# Side-chain replacements in a minibinder for a phasin domain protein

The target was a bacterial phasin domain-containing protein.

Target sequence: MANDAMTKMSEQYQNFLAPVMKANKLSAANLESLVTFQMGALQAYVDMAISRMKAAAEINDPASMQSFMSSQSEAIASLQQKLLDDTKTLGELAARFKADFDKLIQESLSFTQ

Starting minibinder: SDEDRAELKREVKKERNRALSRVAKGIEDGNGEEAFDSASVKFAVAISLAAVTIAAKRGSKKGEKALRFYAALDAAVNS

Predicted structure:
């Protein structure tokens, strides 16, 4: 009697609530991946800004100012490439999240049919 | 310092959000490639300006020199 009730509750859990819990776990994993990527990208932007500040500290005559201005153009180009790469990575993450949720939705439709 | 780095991180986040808004607006208007190029240049200059501004507040004479350069560059890219 008690074992039959627990068995039925377990079956209801697996058939009815498990897709909801799986969606919650998938959302948490996808969020973690996004936050980890964004924090890494943010750290790279901060490091570039600090690098430019340190480069500015080396200016002490007209020649070192010209060198700094030249390196500023290179830093901008490098950041533009970094931003392009980060955009591609975000697109790949978005495609993966969509695929994961599309699969889960199909599994849920099978359950509810 | 840890406090200066945290302040810079907040400024970089703010400038990132501004850059994202500019790109989103450009995509909405059908000008996404131009908006990205413009926003990325503005972002690069703005975060460098933030770093040298913090250094200048700490009394760095070299930071004050760089501040004038980056302030002029920021004004130019936002014109």
């Amino acid at each position: 009697m008690a074992n039959d009730a627990m068995t039925k509750m377990s079956e209801q859990y697996q058939n009815f609530l498990a897709p909801v819990m799986k969606a919650n776990k998938l959302s948490a994993a996808n969020l973690e991946s996004l936050v980890t990527f964004q924090m890494g990208a943010l750290q790279a932007y901060v490091d570039m800004a600090i690098s430019r500040m340190k480069a500015a500290a080396e200016i002490n005559d007209p020649a070192s100012m010209q060198s700094f201005m030249s390196s500023q153009s290179e830093a901008i180009a490098s950041l533009q490439q970094k931003l392009l790469d980060d955009t591609k990575t975000l697109g790949e993450l978005a495609a993966r999240f969509k695929a994961d949720f599309d699969k889960l939705i199909q599994e849920s439709l099978s359950f509810t049919q | 310092s840890d406090e200066d780095r945290a302040e810079l991180k907040r400024e970089v986040k703010k400038e990132r959000n501004r850059a994202l808004s500019r790109v989103a607006k450009g995509i909405e208007d059908g000008n996404g490639e131009e908006a990205f190029d413009s926003a990325s240049v503005k972002f690069a200059v703005a975060i460098s300006l933030a770093a040298v501004t913090i250094a200048a507040k700490r009394g760095s004479k070299k930071g004050e020199k760089a501040l004038r350069f980056y302030a002029a560059l920021d004004a130019a890219v936002n014109s």

All structures and binding outcomes here were predicted by computer, and none was measured in the lab.

## 1. Ala44 and Tyr70

The starting binder served as the first reference, the design to beat. Design 1 put methionine in place of its Ala44, which touched target Ile76 and Leu79, and leucine in place of Tyr70, which lay against target Phe68 and hydrogen-bonded to Gln72. Predicted affinity was far lower. No reliable complex emerged, so neither replacement could be singled out.

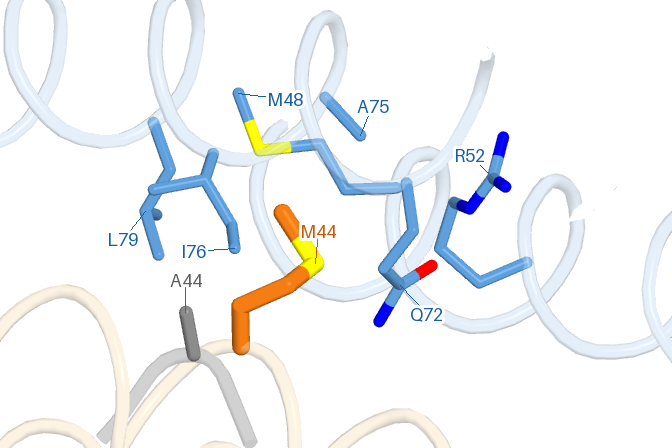
Methionine (orange, new) in place of binder Ala44 (gray, old), with target Met48, Arg52, Gln72, Ala75, Ile76 and Leu79 in blue. Only one of the repeated predictions is pictured each time, with dashes for its possible hydrogen bonds; the text counts only contacts that most of the models share.

## 2. Lys9

On the binder's first helix, phenylalanine went in place of Lys9, which rested on target Leu42 and Val46. The modelled interaction got much stronger, and this design became the reference. The ring kept those contacts and added target Met39 and Gln43, while binder Arg5 gained a hydrogen bond to Gln43. This largely nonpolar patch probably suited a hydrophobic ring better than a charged chain.

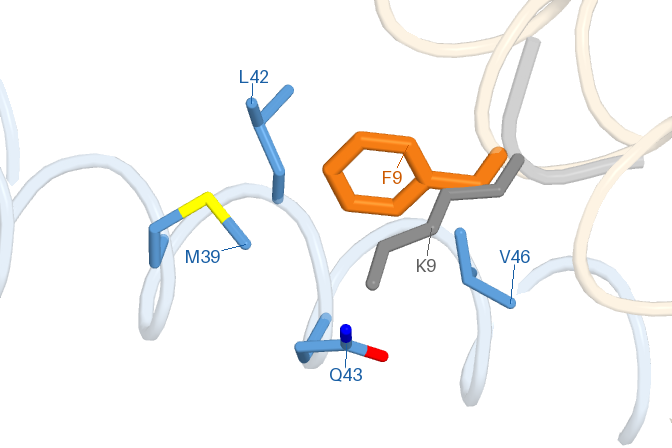
Phenylalanine in place of binder Lys9, with target Met39, Leu42, Gln43 and Val46.

## 3. Lys62

This design had leucine in place of Lys62, a third-helix residue that touched target Ala57 and hydrogen-bonded to its backbone. Predicted affinity decreased, so lysine stayed. Leucine still reached Ala57, but its side chain could not donate a hydrogen bond, a plausible reason for the loss.

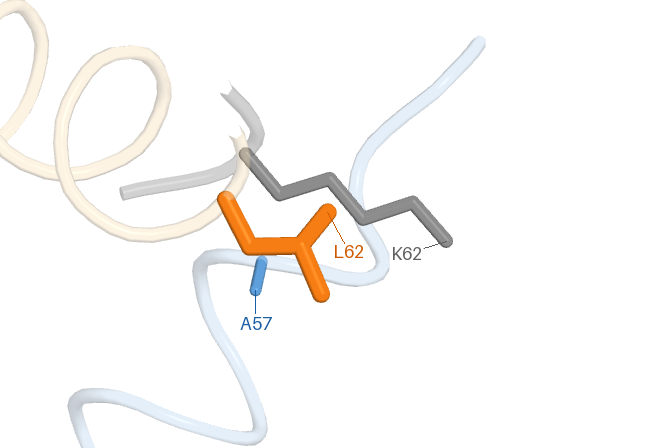
Leucine in place of binder Lys62 beside target Ala57, with the old binder laid onto the new pose.

## 4. Phe9 and Lys62

Tyrosine went in place of Phe9, which covered target Met39, Leu42, Gln43 and Val46, and methionine in place of Lys62, the partner of target Ala57. The design was predicted to bind far worse and was dropped. Its placement was too uncertain to read contacts from. A hydroxyl in a greasy patch and the loss of lysine's amine were both possible costs.

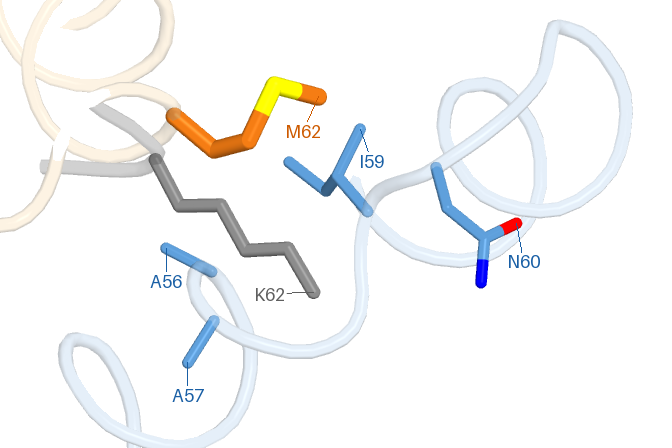
Methionine in place of binder Lys62, laid onto the earlier design's pose, with target Ala56, Ala57, Ile59 and Asn60.

## 5. Phe9

Arginine in place of Phe9 changed only the residue facing the target's Met39 to Val46 patch. Predicted affinity decreased sharply, and the reference stood. Arginine reached only Val46, and binder Arg5 lost its hydrogen bond to target Gln43 and its salt bridge to Asp47. Like lysine before it, a long, positively charged side chain seemed a poor match for this surface.

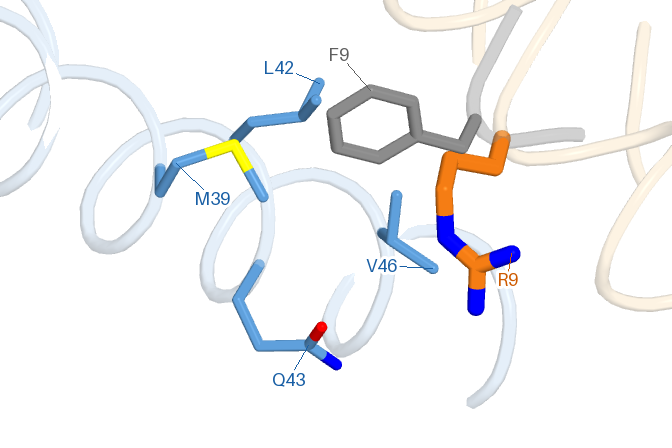
Arginine in place of binder Phe9, with target Met39, Leu42, Gln43 and Val46.

## 6. Arg16 and Phe69

The first helix received tryptophan in place of Arg16, which touched target Leu42. The third received tyrosine in place of Phe69, which met target Phe68, Met69 and Gln72. Predicted affinity was higher, and both replacements entered the reference.

Trp16 spread across target Gln38, Leu42, Tyr45 and Leu90, while Tyr69 kept only Phe68 and Met69. The broad indole ring looked like the main contributor, though neither replacement was tried alone.

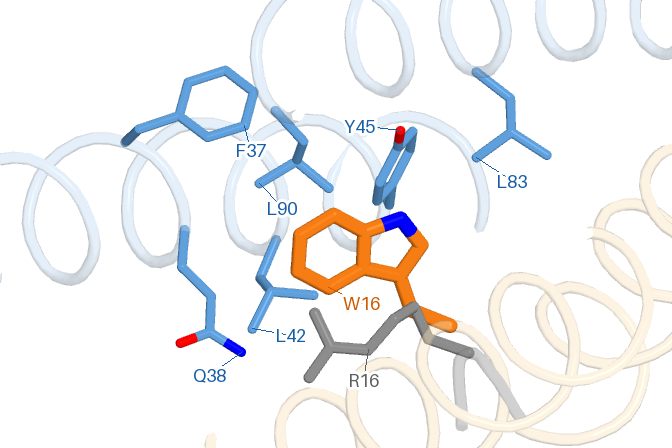
Tryptophan in place of binder Arg16, with target Phe37, Gln38, Leu42, Tyr45, Leu83 and Leu90.

## 7. Ser40 and Val52

On the second helix, threonine went in place of Ser40, which hydrogen-bonded to target Gln80, and isoleucine in place of Val52, which leaned on target Met53. The modelled interaction got much weaker, and neither was kept. There was no trustworthy pose to inspect. Each replacement added just one carbon, so space may have been tight at one or both sites.

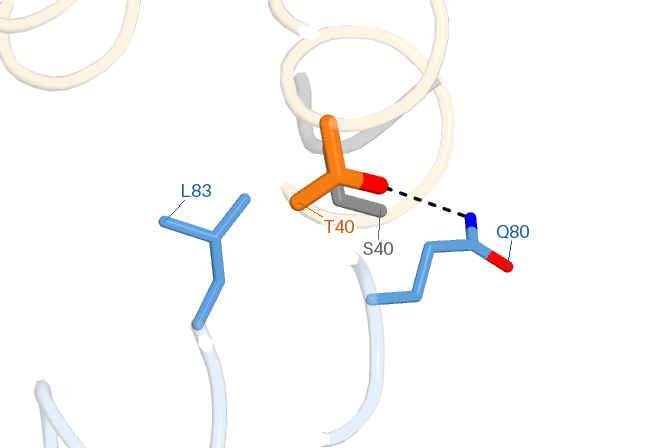
Threonine in place of binder Ser40, with target Gln80 and Leu83.

## 8. Val52 and Tyr69

Next came alanine in place of Val52, beside target Met53, and valine in place of Tyr69, which lay on target Phe68 and Met69. Predicted affinity increased, making this the new reference.

Ala52 still touched Met53, and Val69 settled among target Ala56, Ile59 and Phe68. Binder Lys62 gained a salt bridge to target Glu58, although Trp16 lost target Tyr45. Smaller side chains may have let the helices seat better, but their separate effects were unknown.

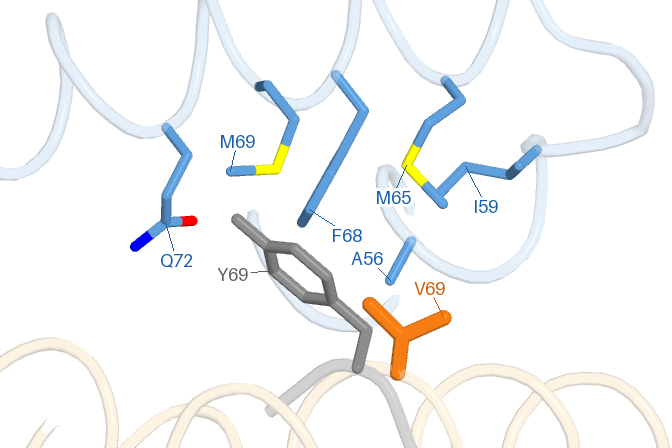
Valine in place of binder Tyr69, with target Ala56, Ile59, Met65, Phe68, Met69 and Gln72.

## 9. Phe36 and Ser48

The second helix took threonine in place of Phe36, which contacted target Gln80, Leu83 and Leu84, and tryptophan in place of Ser48, which only grazed target Ala49, Arg52 and Met53. Predicted affinity was much lower, leaving the reference unchanged.

Trp48 reached target Ala49, Arg52, Gln72, Ala75 and Ile76, but Thr36 missed Leu83, and binder Ser40 lost its hydrogen bond to Gln80. The new contacts apparently could not make up for the disruption.

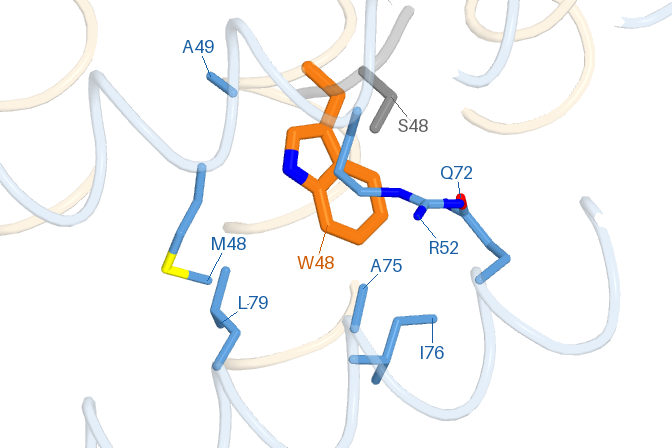
Tryptophan in place of binder Ser48, with target Met48, Ala49, Arg52, Gln72, Ala75, Ile76 and Leu79.

## 10. Trp16 and Phe36

Phenylalanine went in place of Trp16, which touched target Gln38, Leu42 and Leu90, and tyrosine in place of Phe36, which met target Gln80, Leu83 and Leu84. Predicted affinity was about the same, so the reference stayed.

Phe16 traded Gln38 for target Tyr45, Leu83 and Asp86, and Tyr36 added hydrogen bonds to the backbone of Gln80 and Leu84. Both sites seemed to tolerate another aromatic ring, unless opposing effects cancelled.

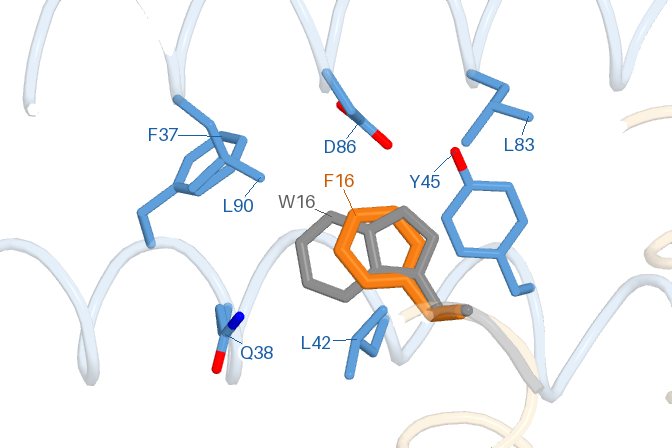
Phenylalanine in place of binder Trp16, with target Phe37, Gln38, Leu42, Tyr45, Leu83, Asp86 and Leu90.

## 11. Ser40

Here the only replacement was aspartate in place of Ser40, the hydrogen-bond partner of target Gln80. The design was predicted to bind much worse and was set aside. Aspartate touched Gln80 without making the bond, and binder Ala52 lost target Met53. The site probably favored a small, neutral hydroxyl over a larger, charged group that was costly to strip of water.

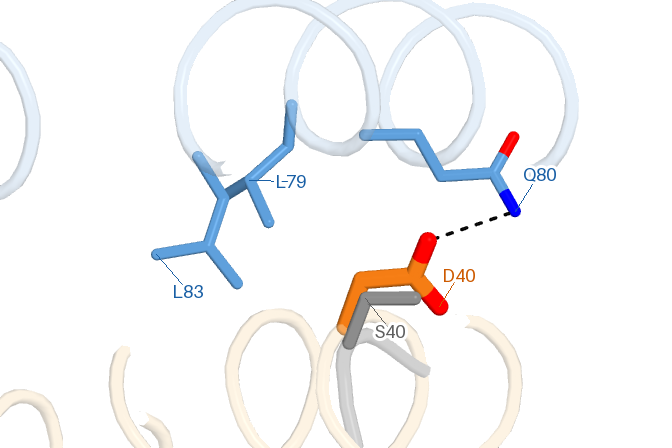
Aspartate in place of binder Ser40, with target Leu79, Gln80 and Leu83.

## 12. Phe9 and Ser48

Histidine in place of Phe9, on the patch around target Leu42, was paired with arginine in place of Ser48, which brushed target Ala49, Arg52 and Met53. The modelled interaction got weaker, and the reference held.

The binder adopted a different pose, with His9 on target Ile105, and Arg48 against target Pro19, Val20 and Phe111 and hydrogen-bonded to Ser108. The more polar face may have fitted the original site less well.

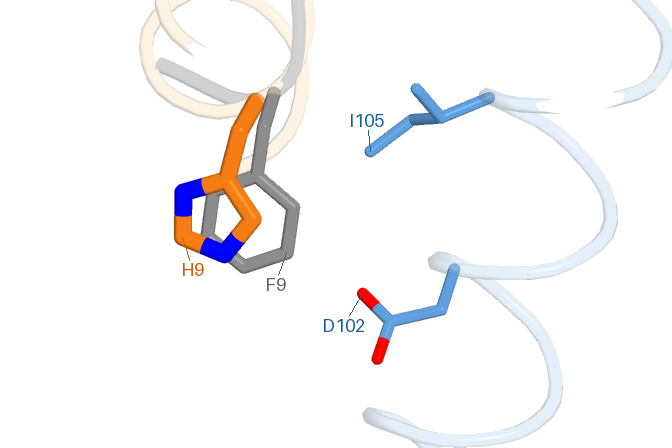
Histidine in place of binder Phe9, with target Asp102 and Ile105 and the old binder laid onto the new pose.

## 13. Ile47 and Ala66

This design carried asparagine in place of Ile47, which met target Tyr45 and Ala49 from the second helix, and glycine in place of Ala66, which met target Met53 from the third. Predicted affinity decreased steeply, and both were discarded. No dependable pose was found. Both replacements removed nonpolar surface and brought in poor helix formers, so either could have hurt.

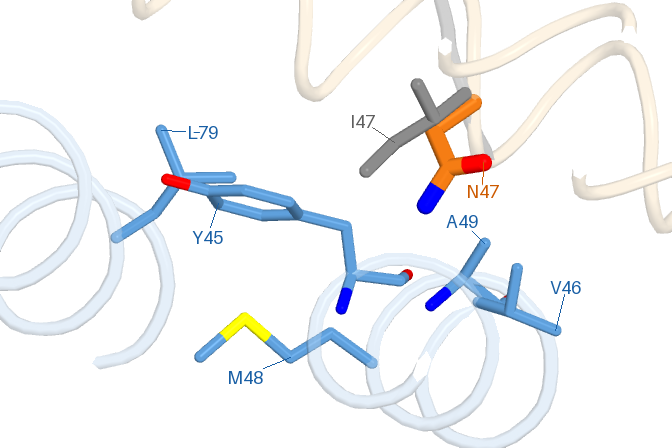
Asparagine in place of binder Ile47, laid onto the earlier design's pose, with target Tyr45, Val46, Met48, Ala49 and Leu79.

## 14. Phe9 and Lys65

Leucine went in place of Phe9, on the target's Leu42 patch, and arginine in place of Lys65, a third-helix residue hydrogen-bonded to the backbone of target Ala57 and Ile59. Predicted affinity held roughly steady, and the reference was retained.

Leu9 touched target Met39, Leu42 and Val46, and Arg65 preserved the backbone bonds. This suggested that hydrophobic reach mattered more at position 9 than aromaticity.

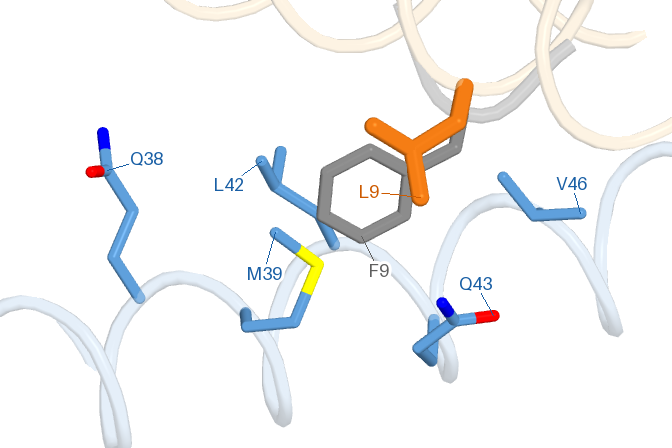
Leucine in place of binder Phe9, with target Gln38, Met39, Leu42, Gln43 and Val46.

## 15. Ala51 and Ala55

The second helix received phenylalanine in place of Ala51, which touched target Ala49 and Met53, and valine in place of Ala55, also on Met53. The modelled interaction was essentially unchanged, and neither was adopted. Phe51 met target Ile50 and Met53, and Val55 stayed on Met53, while binder Ala52 lost it. The extra bulk seemed to fit without adding anything overall.

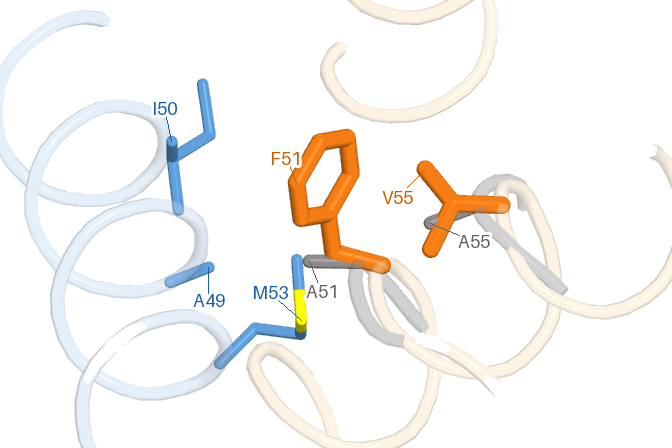
Phenylalanine in place of binder Ala51 and valine in place of Ala55, with target Ala49, Ile50 and Met53.

## 16. Phe9 and Ala52

Isoleucine went in place of both Phe9, on the target's Leu42 patch, and Ala52, next to target Met53. Predicted affinity was far lower, so the reference remained.

Ile9 kept target Leu42 and Val46 but missed Met39 and Gln43. Ile52 touched Met53, while binder Ala51 lost it. Poorer coverage at position 9, crowding at 52, or both could have been responsible.

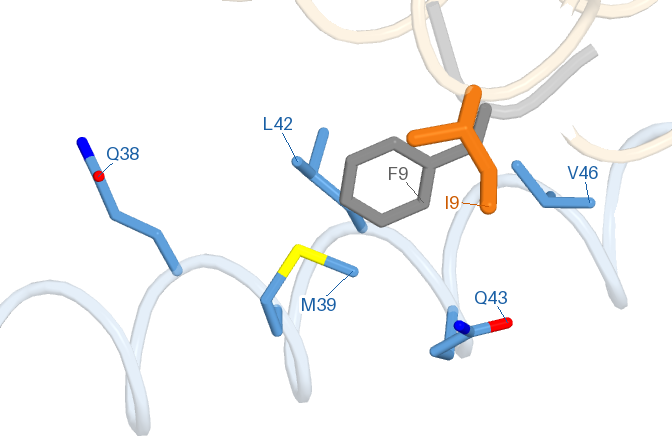
Isoleucine in place of binder Phe9, with target Gln38, Met39, Leu42, Gln43 and Val46.

## 17. Phe9 and Tyr70

Alanine went in place of Phe9, on the same target patch, and methionine in place of Tyr70, which contacted target Arg52, Ala56 and Phe68 and hydrogen-bonded to Gln72. The design was predicted to bind worse and was not kept. Ala9 scarcely reached target Leu42 and Val46, and Met70 retained only Ala56. Lost contact at either site could have explained the decline.

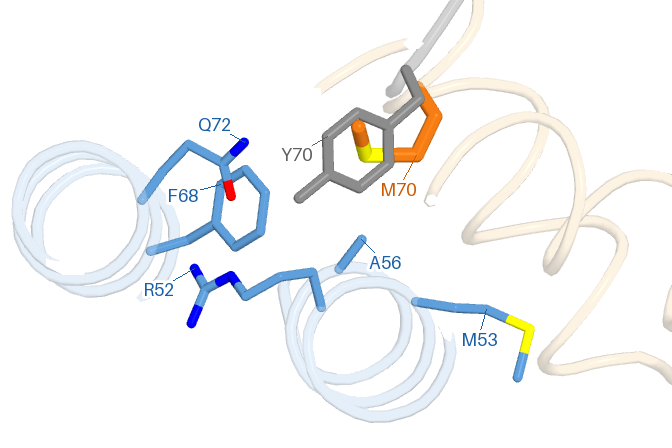
Methionine in place of binder Tyr70, with target Arg52, Met53, Ala56, Phe68 and Gln72.

## What the predictions favored

Design 8 was the best overall, with far higher predicted affinity than the start. It carried phenylalanine in place of Lys9, tryptophan in place of Arg16, alanine in place of Val52 and valine in place of Phe69.

Final sequence: SDEDRAELFREVKKEWNRALSRVAKGIEDGNGEEAFDSASVKFAVAISLAAATIAAKRGSKKGEKALRVYAALDAAVNS

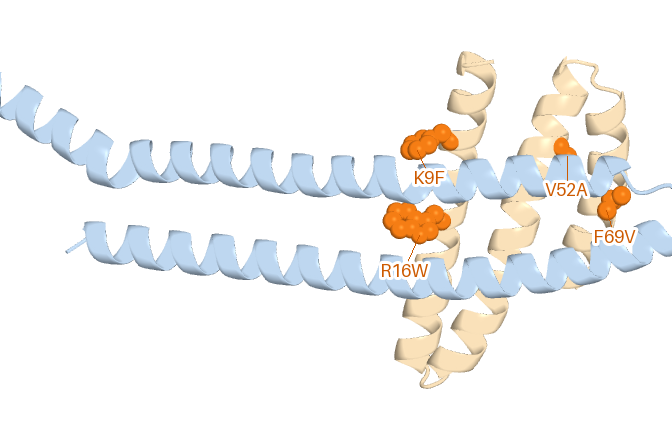
The final complex, with the target pale blue, the binder pale orange and side chains that differ from the start as orange spheres.

The predictions favored a hydrophobic binder face supported by specific polar contacts. The clearest preference was at binder position 9, for a nonpolar side chain reaching target Met39 as well as Leu42 and Val46. Phenylalanine did this, as did leucine in a paired replacement, whereas lysine and arginine fared much worse. Paired replacements also pointed, less firmly, to aromatic rings at binder positions 16 and 36, near target Leu90 and Leu83 respectively, and to compact nonpolar residues at 52 and 69. Binder Ile47 and Tyr70 looked worth keeping.

Among the polar contacts, the predictions favored binder Ser40 opposite target Gln80, and binder Lys62 beside target Ala57 and Glu58. They argued most directly against positive charge at binder position 9, aspartate at 40 and leucine at 62. Bulky residues at 48 and isoleucine at 52 also looked best avoided, although they were only tried alongside other replacements.